The starting design is a 122-residue nanobody modelled against a bacterial cytotoxin. It lays CDR3 along the target's first strand, while its other loops and part of its framework cover a neighbouring helix. All structures and binding effects described here are computed, not measured.

Target sequence: MRMARTKLFKKDYKELPKTVQGKFKKKIVLFIGDIKHPSLRVKKMKGNTGVWEASVDMFYRFTFEIHPDHYILRRIGPHDRVLRNP

Starting nanobody: QVQLQESGGGLVQAGGSLRLSCAASGTTYTFDFMGWYRQAPGKEREFVATIGIDGSTEYADSVKGRFTISRDNAKNTVYLQMNSLKPEDTAVYYCAVFRWGSANSNWDYHYWGQGTQVTVSS

Predicted structure:
């Protein structure tokens, strides 16, 4: 099983505070094996077919696509920024 | 070809202990994290415990204080010591390993074992 990160995701990630980067690393553990975990708050995004969102913490989220044999991580950042540009 | 082999599952009375092992073969990678997940019949797979390359650990709230994860990087093996087992711990336990891709790669990888049954009788 694989996960792809877009160029935009990589740029977004580098701009995050180090503490948020660390929180994301912990969330990836849940994401790969327990995607329905309540702390991820996974939900399908309105107005964007095939794009989902999940929580890093109260203020930071990431977006992703689900494909049959992999995930694509699209964006990560503050909730409002991610909502405007998923 | 990364292959994961779990062992150590079985039947145990409530209050008892088991030690699970999972050896990774077909690679020389030191995984960024190794961990355990479990799935009970009719339930979704859930996180149990993870250990990072730096030795840091995380546990699901339901197992904190009872389970201990460890890893041996020389053997590419992760362990789960399960104490004070409850009937609610009954599940198939899966090990998983994760490696970040290089900076120039778009791909990160994770691999799953086949699972080992743990059954806790009352």
């Amino acid at each position: 099983m694989r996960m792809a990160r877009t160029k935009l995701f990589k740029k977004d990630y580098k701009e995050l505070p180090k503490t948020v980067q660390g929180k994301f690393k912990k969330k990836i553990v849940l994401f790969i094996g327990d995607i329905k975990h309540p702390s991820l708050r996974v939900k399908k995004m309105k107005g964007n077919t095939g794009v989902w969102e999940a929580s890093v913490d109260m203020f930071y989220r990431f977006t992703f696509e689900i494909h049959p044999d992999h995930y694509i991580l699209r964006r990560i950042g503050p909730h409002d920024r991610v909502l405007r540009n998923p | 070809q990364v292959q994961l082999q779990e062992s150590g599952g079985g039947l145990v009375q409530a209050g008892g202990s088991l030690r699970l092992s999972c050896a990774a073969s077909g690679t020389t990678y030191t995984f960024d994290f190794m961990g355990w997940y479990r799935q009970a019949p009719g339930k979704e797979r859930e996180f149990v415990a993870t250990i990072g390359i730096d030795g840091s650990t995380e546990y699901a709230d339901s197992v904190k204080g009872r389970f201990t994860i460890s890893r041996d990087n020389a053997k590419n093996t992760v362990y789960l010591q399960m104490n004070s087992l409850k009937p609610e711990d009954t599940a198939v336990y899966y090990c998983a390993v994760f490696r970040w891709g290089s900076a120039n790669s778009n791909w990160d990888y994770h691999y799953w074992g086949q699972g080992t049954q743990v059954t806790v009788s009352s």

Residues are numbered sequentially along each chain, not by an antibody scheme. On the helix, binder F33, F47, T50, F98 and W100 share a nonpolar patch formed by target I28, V29, L30 and I32. Along the strand, binder H110, D108 and N106 make backbone hydrogen bonds with target M1, M3 and R5, and binder W107 lies across target R2, M3, A4 and H70. Each mutant carries one edit to the parent, the best design so far.

The model suggests that E58→M, in CDR2, leaves affinity higher than before. The glutamate formed a salt bridge with target K26. Methionine gives up the charge but stays against K26 and also reaches target V29, so nonpolar contact appears to be worth more here than the ion pair. This mutant becomes the parent.

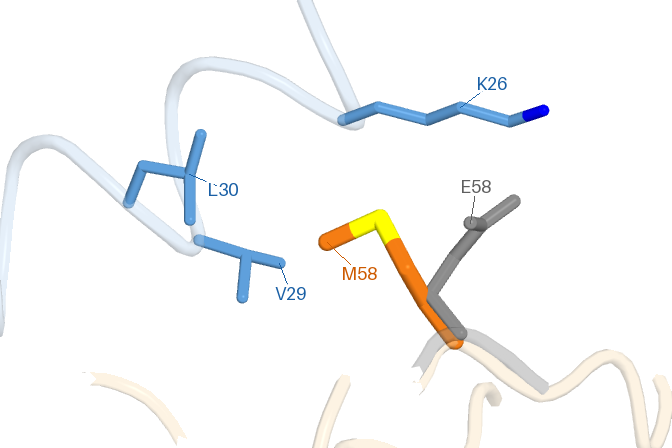
E58→M beside target K26, V29 and L30, with the old side chain gray, the new one orange and target residues blue. In every panel, a dashed line is a polar contact in that particular model; the discussion ignores those that don't recur across predictions.

The D108→E variant, altered in CDR3, is predicted to be a weaker binder than the parent. Glutamate keeps both the backbone bond to target M3 and the salt bridge to target R5, but binder H110 loses its backbone pairing with target M1 and bonds to it differently. The extra methylene may disturb the fit along the strand.

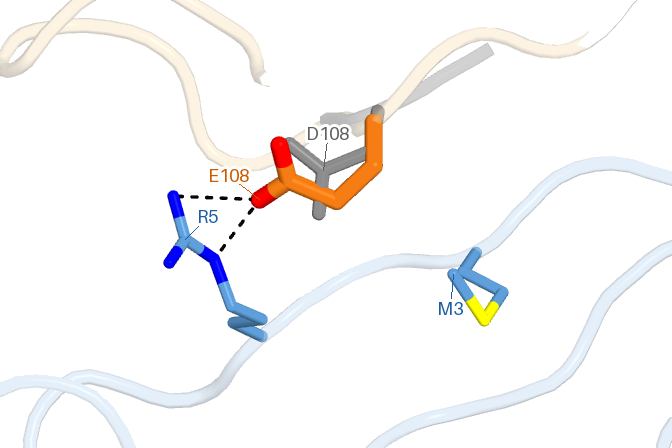
D108→E with target M3 and R5.

Against the parent, H110→K is predicted to give a far poorer binder. This CDR3 histidine paired with the backbone of target M1 and rested against M1 and I32. With lysine, the complex cannot be placed reliably, so there are no new contacts to read. A flexible cation may be a poor substitute for a ring between two nonpolar side chains.

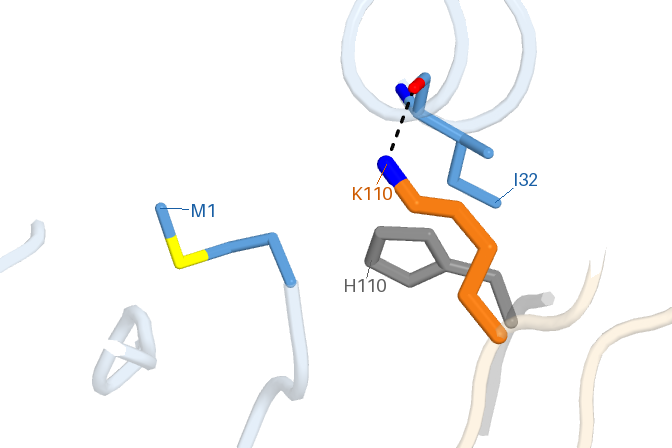
H110→K with target M1 and I32.

Computed affinity after F98→Y stands about level with the parent's. The CDR3 ring still meets target I28 and I32 but loses M3, while binder W100 picks up target F24 and K25. The hydroxyl seems to redistribute contacts without net benefit, and F98 stays.

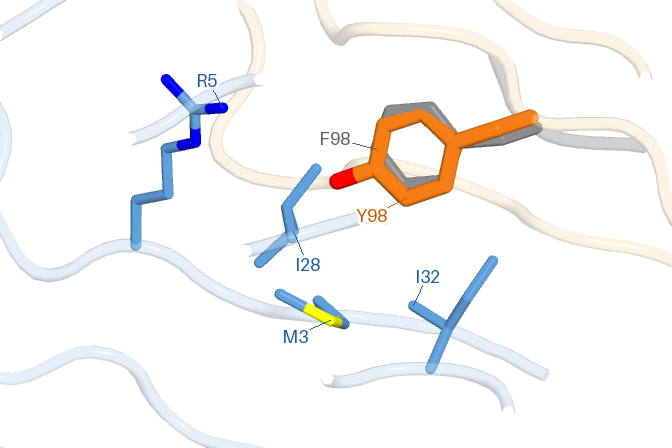
F98→Y with target M3, R5, I28 and I32.

In the model, Y109→F leaves binding essentially as it is. Either ring lies against target R2, which suggests that the hydroxyl of this CDR3 tyrosine contributes little.

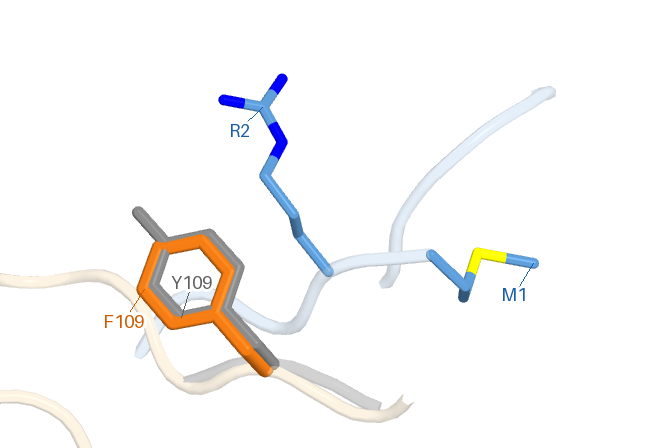
Y109→F with target M1 and R2.

Variant T50→Y is predicted to be strongly affinity-lowering. Tyrosine touches target V29 just as the CDR2 threonine did, but binder M58 loses its contact with V29 and binder F98 loses target I28. The large ring probably crowds a space suited to a small side chain.

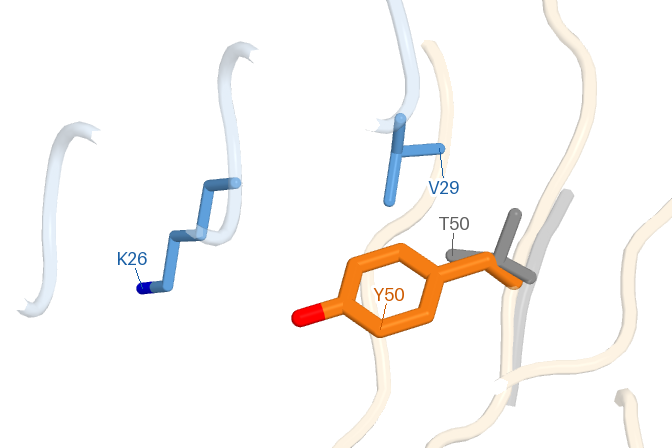
T50→Y with target K26 and V29.

The model suggests that Y109→K leaves affinity roughly where it was. Lysine gives up the contact with target R2 and finds no lasting partner, and binder N106 loses its hydrogen bond to target K10. Since neither phenylalanine nor lysine matters much, side chain 109 appears to carry little of the interface.

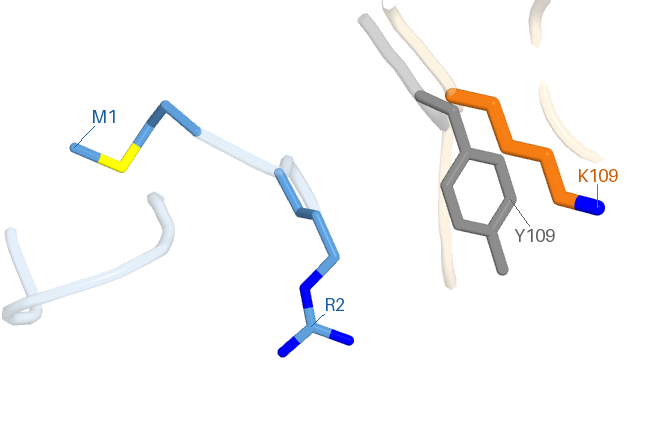
Y109→K with target M1 and R2.

The D108→S variant is computed to bind much like the parent. Serine keeps the backbone bond to target M3 but forfeits the salt bridge to R5, whose contacts now include a hydrogen bond from the backbone of binder S105. Taken with the glutamate result, this suggests that a short side chain matters more at 108 than a negative charge. The parent keeps D108.

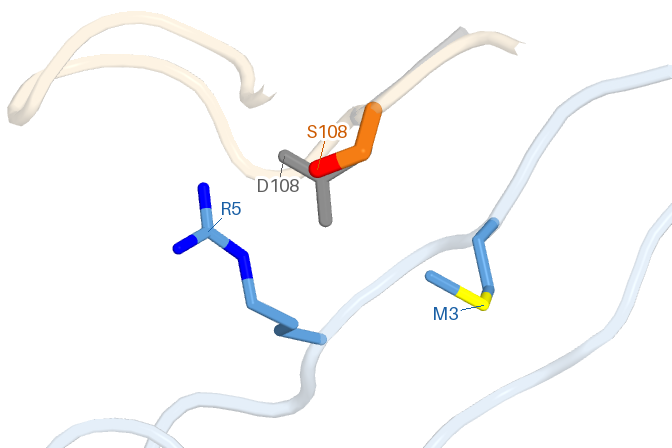
D108→S with target M3 and R5.

Against the parent, H110→Y is predicted to make a better binder. Tyrosine preserves the backbone pairing with target M1 and the contacts with M1 and I32, and extends to target R2. Binder W100 also gains target M3. Unlike lysine, the larger ring offers a flat, uncharged face, which plausibly fills the space between strand and helix. Y110 joins M58 in the parent.

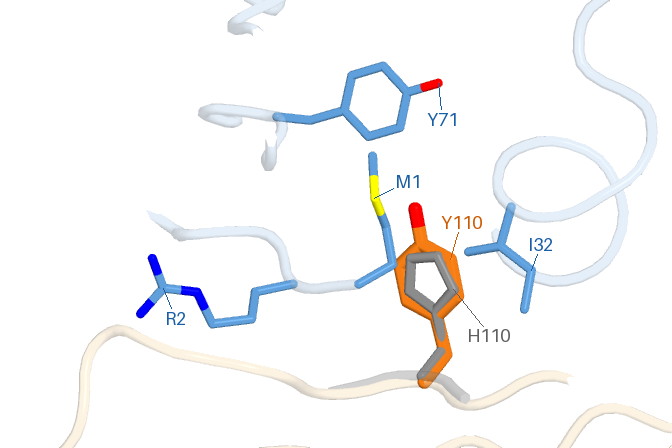
H110→Y with target M1, R2, I32 and Y71.

Predicted affinity after S102→G stands about level with the parent's. Neither residue at this CDR3 position holds a contact with the target, so there is little to gain or lose.

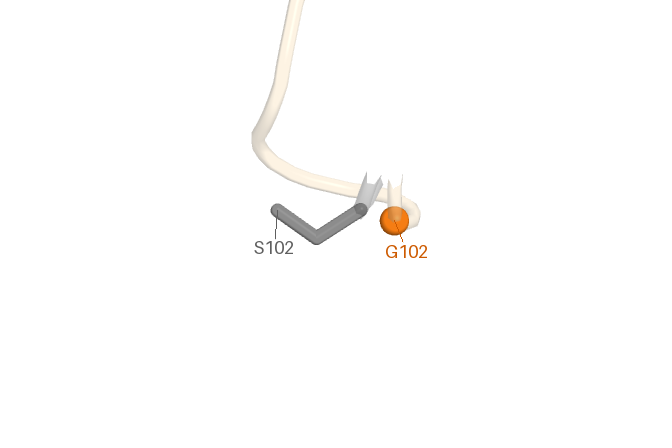
S102→G, with no target residue near enough to draw.

What N106→D does to modelled binding is negligible. The CDR3 asparagine paired with the backbone of target R5 and hydrogen-bonded to K10, whereas aspartate only grazes M3, A4, R5 and K10. The contacts do not explain why losing those bonds costs so little.

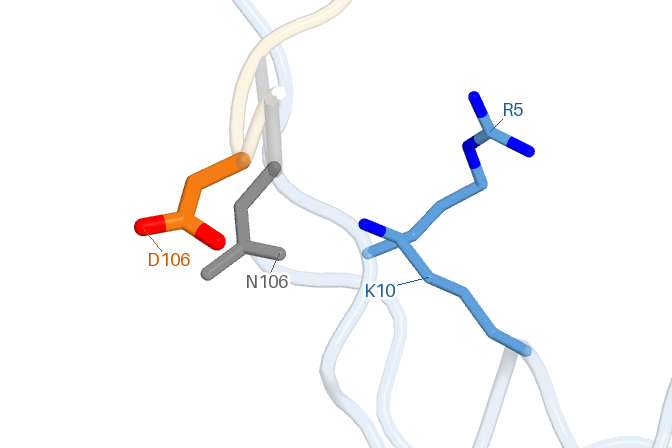
N106→D with target R5 and K10.

Variant F33→I is predicted to be sharply affinity-lowering. The CDR1 phenylalanine spanned target I28, V29 and I32. Isoleucine reaches only V29, and binder F98 loses I28 as well. Although still hydrophobic, the shorter, branched side chain apparently cannot cover this face of the helix.

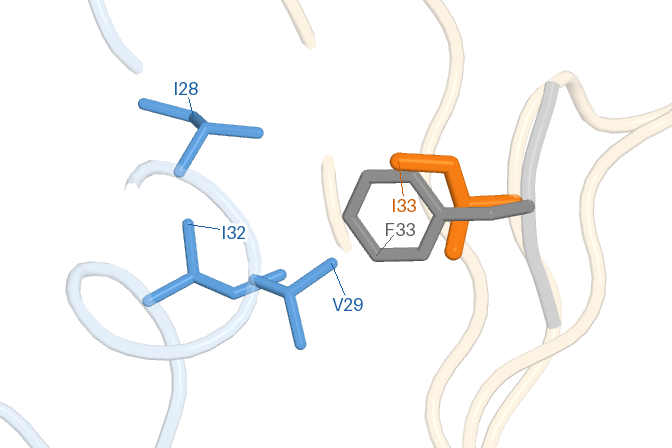
F33→I with target I28, V29 and I32.

The model suggests that S105→R, in CDR3, leaves affinity about unchanged. The serine's backbone hydrogen bond to target K10 disappears, as does the pairing of binder N106 with target R5, and arginine settles on no partner. This stretch of the loop seems to tolerate rearrangement.

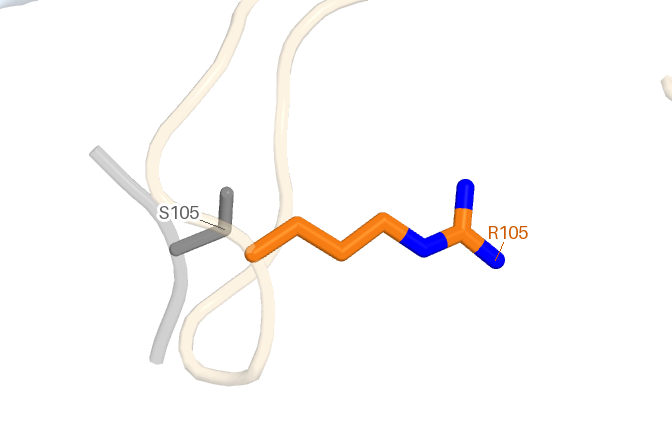
S105→R, with no target residue near enough to draw.

The D108→E variant, now made in the parent carrying Y110, is again predicted to be a weaker binder. Its own bonds to target M3 and R5 survive, and binder Y110 gains M3, but binder F98 loses M3 and I28, and W100 loses M3. In both backgrounds, the longer acid seems to unsettle its neighbours.

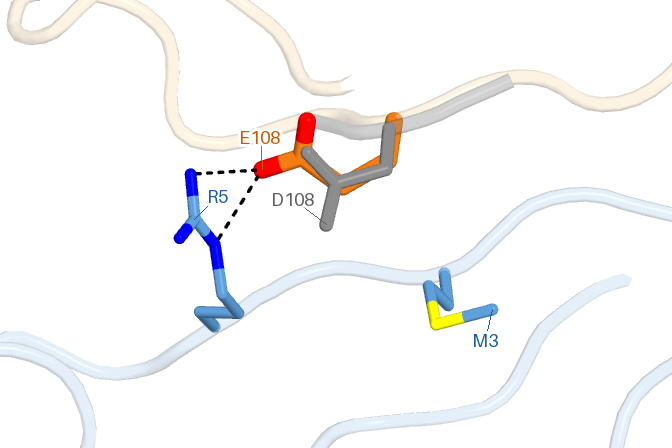
D108→E in the Y110 background, with target M3 and R5.

Against the parent, G52→F is predicted to yield a better binder. The CDR2 glycine had no lasting contact, whereas phenylalanine lies against target K26 and V29. Binder Y37 gains target I32, and W100 gains F24. In exchange, binder F47 loses its contacts with target D34, and binder E44 loses some contact with target K36 and sits near the like-charged D34. The added cover on the helix presumably outweighs these costs, and F52 is carried forward.

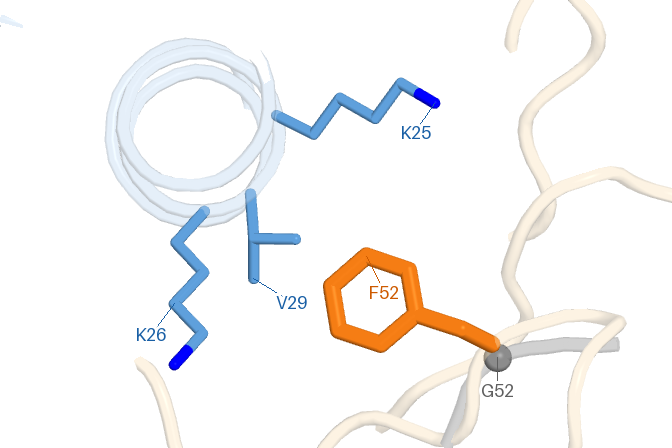
G52→F with target K25, K26 and V29.

Computed affinity after F33→L stands below the parent's. Leucine only brushes target I28, V29 and I32, and the recovery of framework contacts with target D34 and K36 does not compensate. With both aliphatic replacements falling short, the breadth of the aromatic ring looks important.

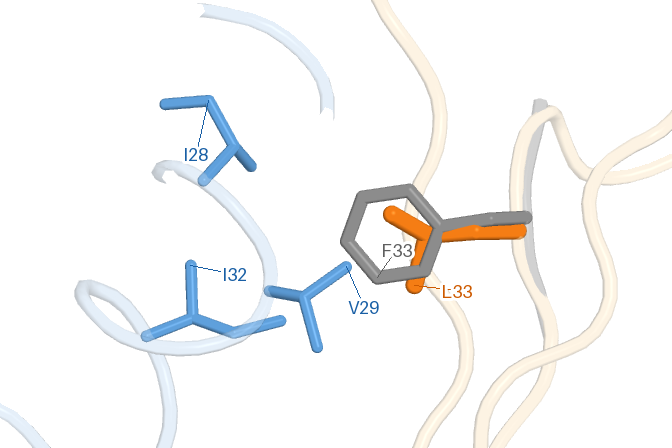
F33→L with target I28, V29 and I32.

What Y110→R does to predicted binding is weaken it. Arginine still touches target M1 and I32 and hydrogen-bonds to their backbones, but the backbone-to-backbone pairing with M1 and the contact with R2 are gone. Binder Y37 loses target I32, and F98 loses I28. As with lysine, a flexible positive side chain seems less suited to this position than a ring.

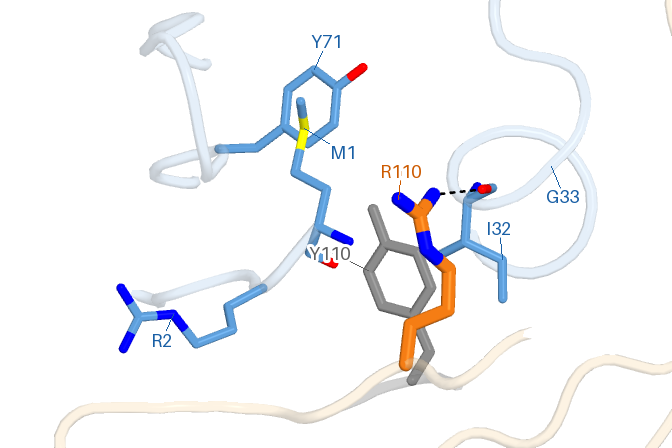
Y110→R with target M1, R2, I32, G33 and Y71.

The best design overall combines E58→M, H110→Y and G52→F. Its interface is modelled with confidence, and it is predicted to bind far better than the starting nanobody.

Final nanobody: QVQLQESGGGLVQAGGSLRLSCAASGTTYTFDFMGWYRQAPGKEREFVATIFIDGSTMYADSVKGRFTISRDNAKNTVYLQMNSLKPEDTAVYYCAVFRWGSANSNWDYYYWGQGTQVTVSS

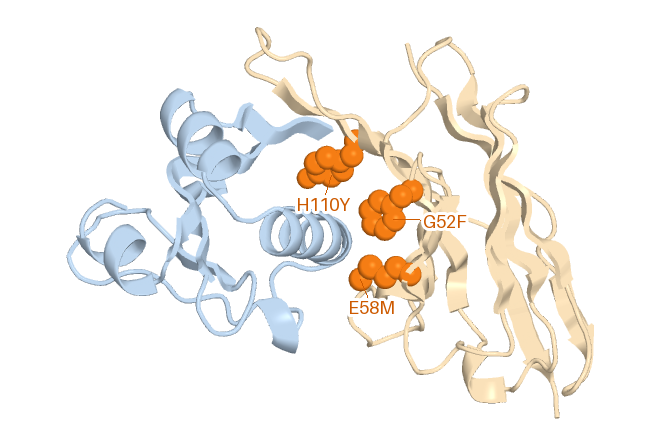
The final complex, with the target pale blue, the binder pale orange and the side chains that differ from the start shown as orange spheres.

For this target, the predictions favor broad nonpolar cover of the helix at K26, I28, V29 and I32, joined to backbone pairing with the strand at M1 and M3. On the binder, that means phenylalanine at 33 and 52, methionine rather than glutamate at 58, a small residue such as threonine at 50, and tyrosine at 110. Position 98 accepts phenylalanine or tyrosine, and 108 suits a short side chain, charged or not. Positions 102, 105, 106 and 109 tolerate the edits tried, while W100, W107 and the framework contacts remain untested. The changes the predictions disfavor are isoleucine or leucine at 33, a bulky ring at 50, the longer glutamate at 108, and lysine or arginine at 110.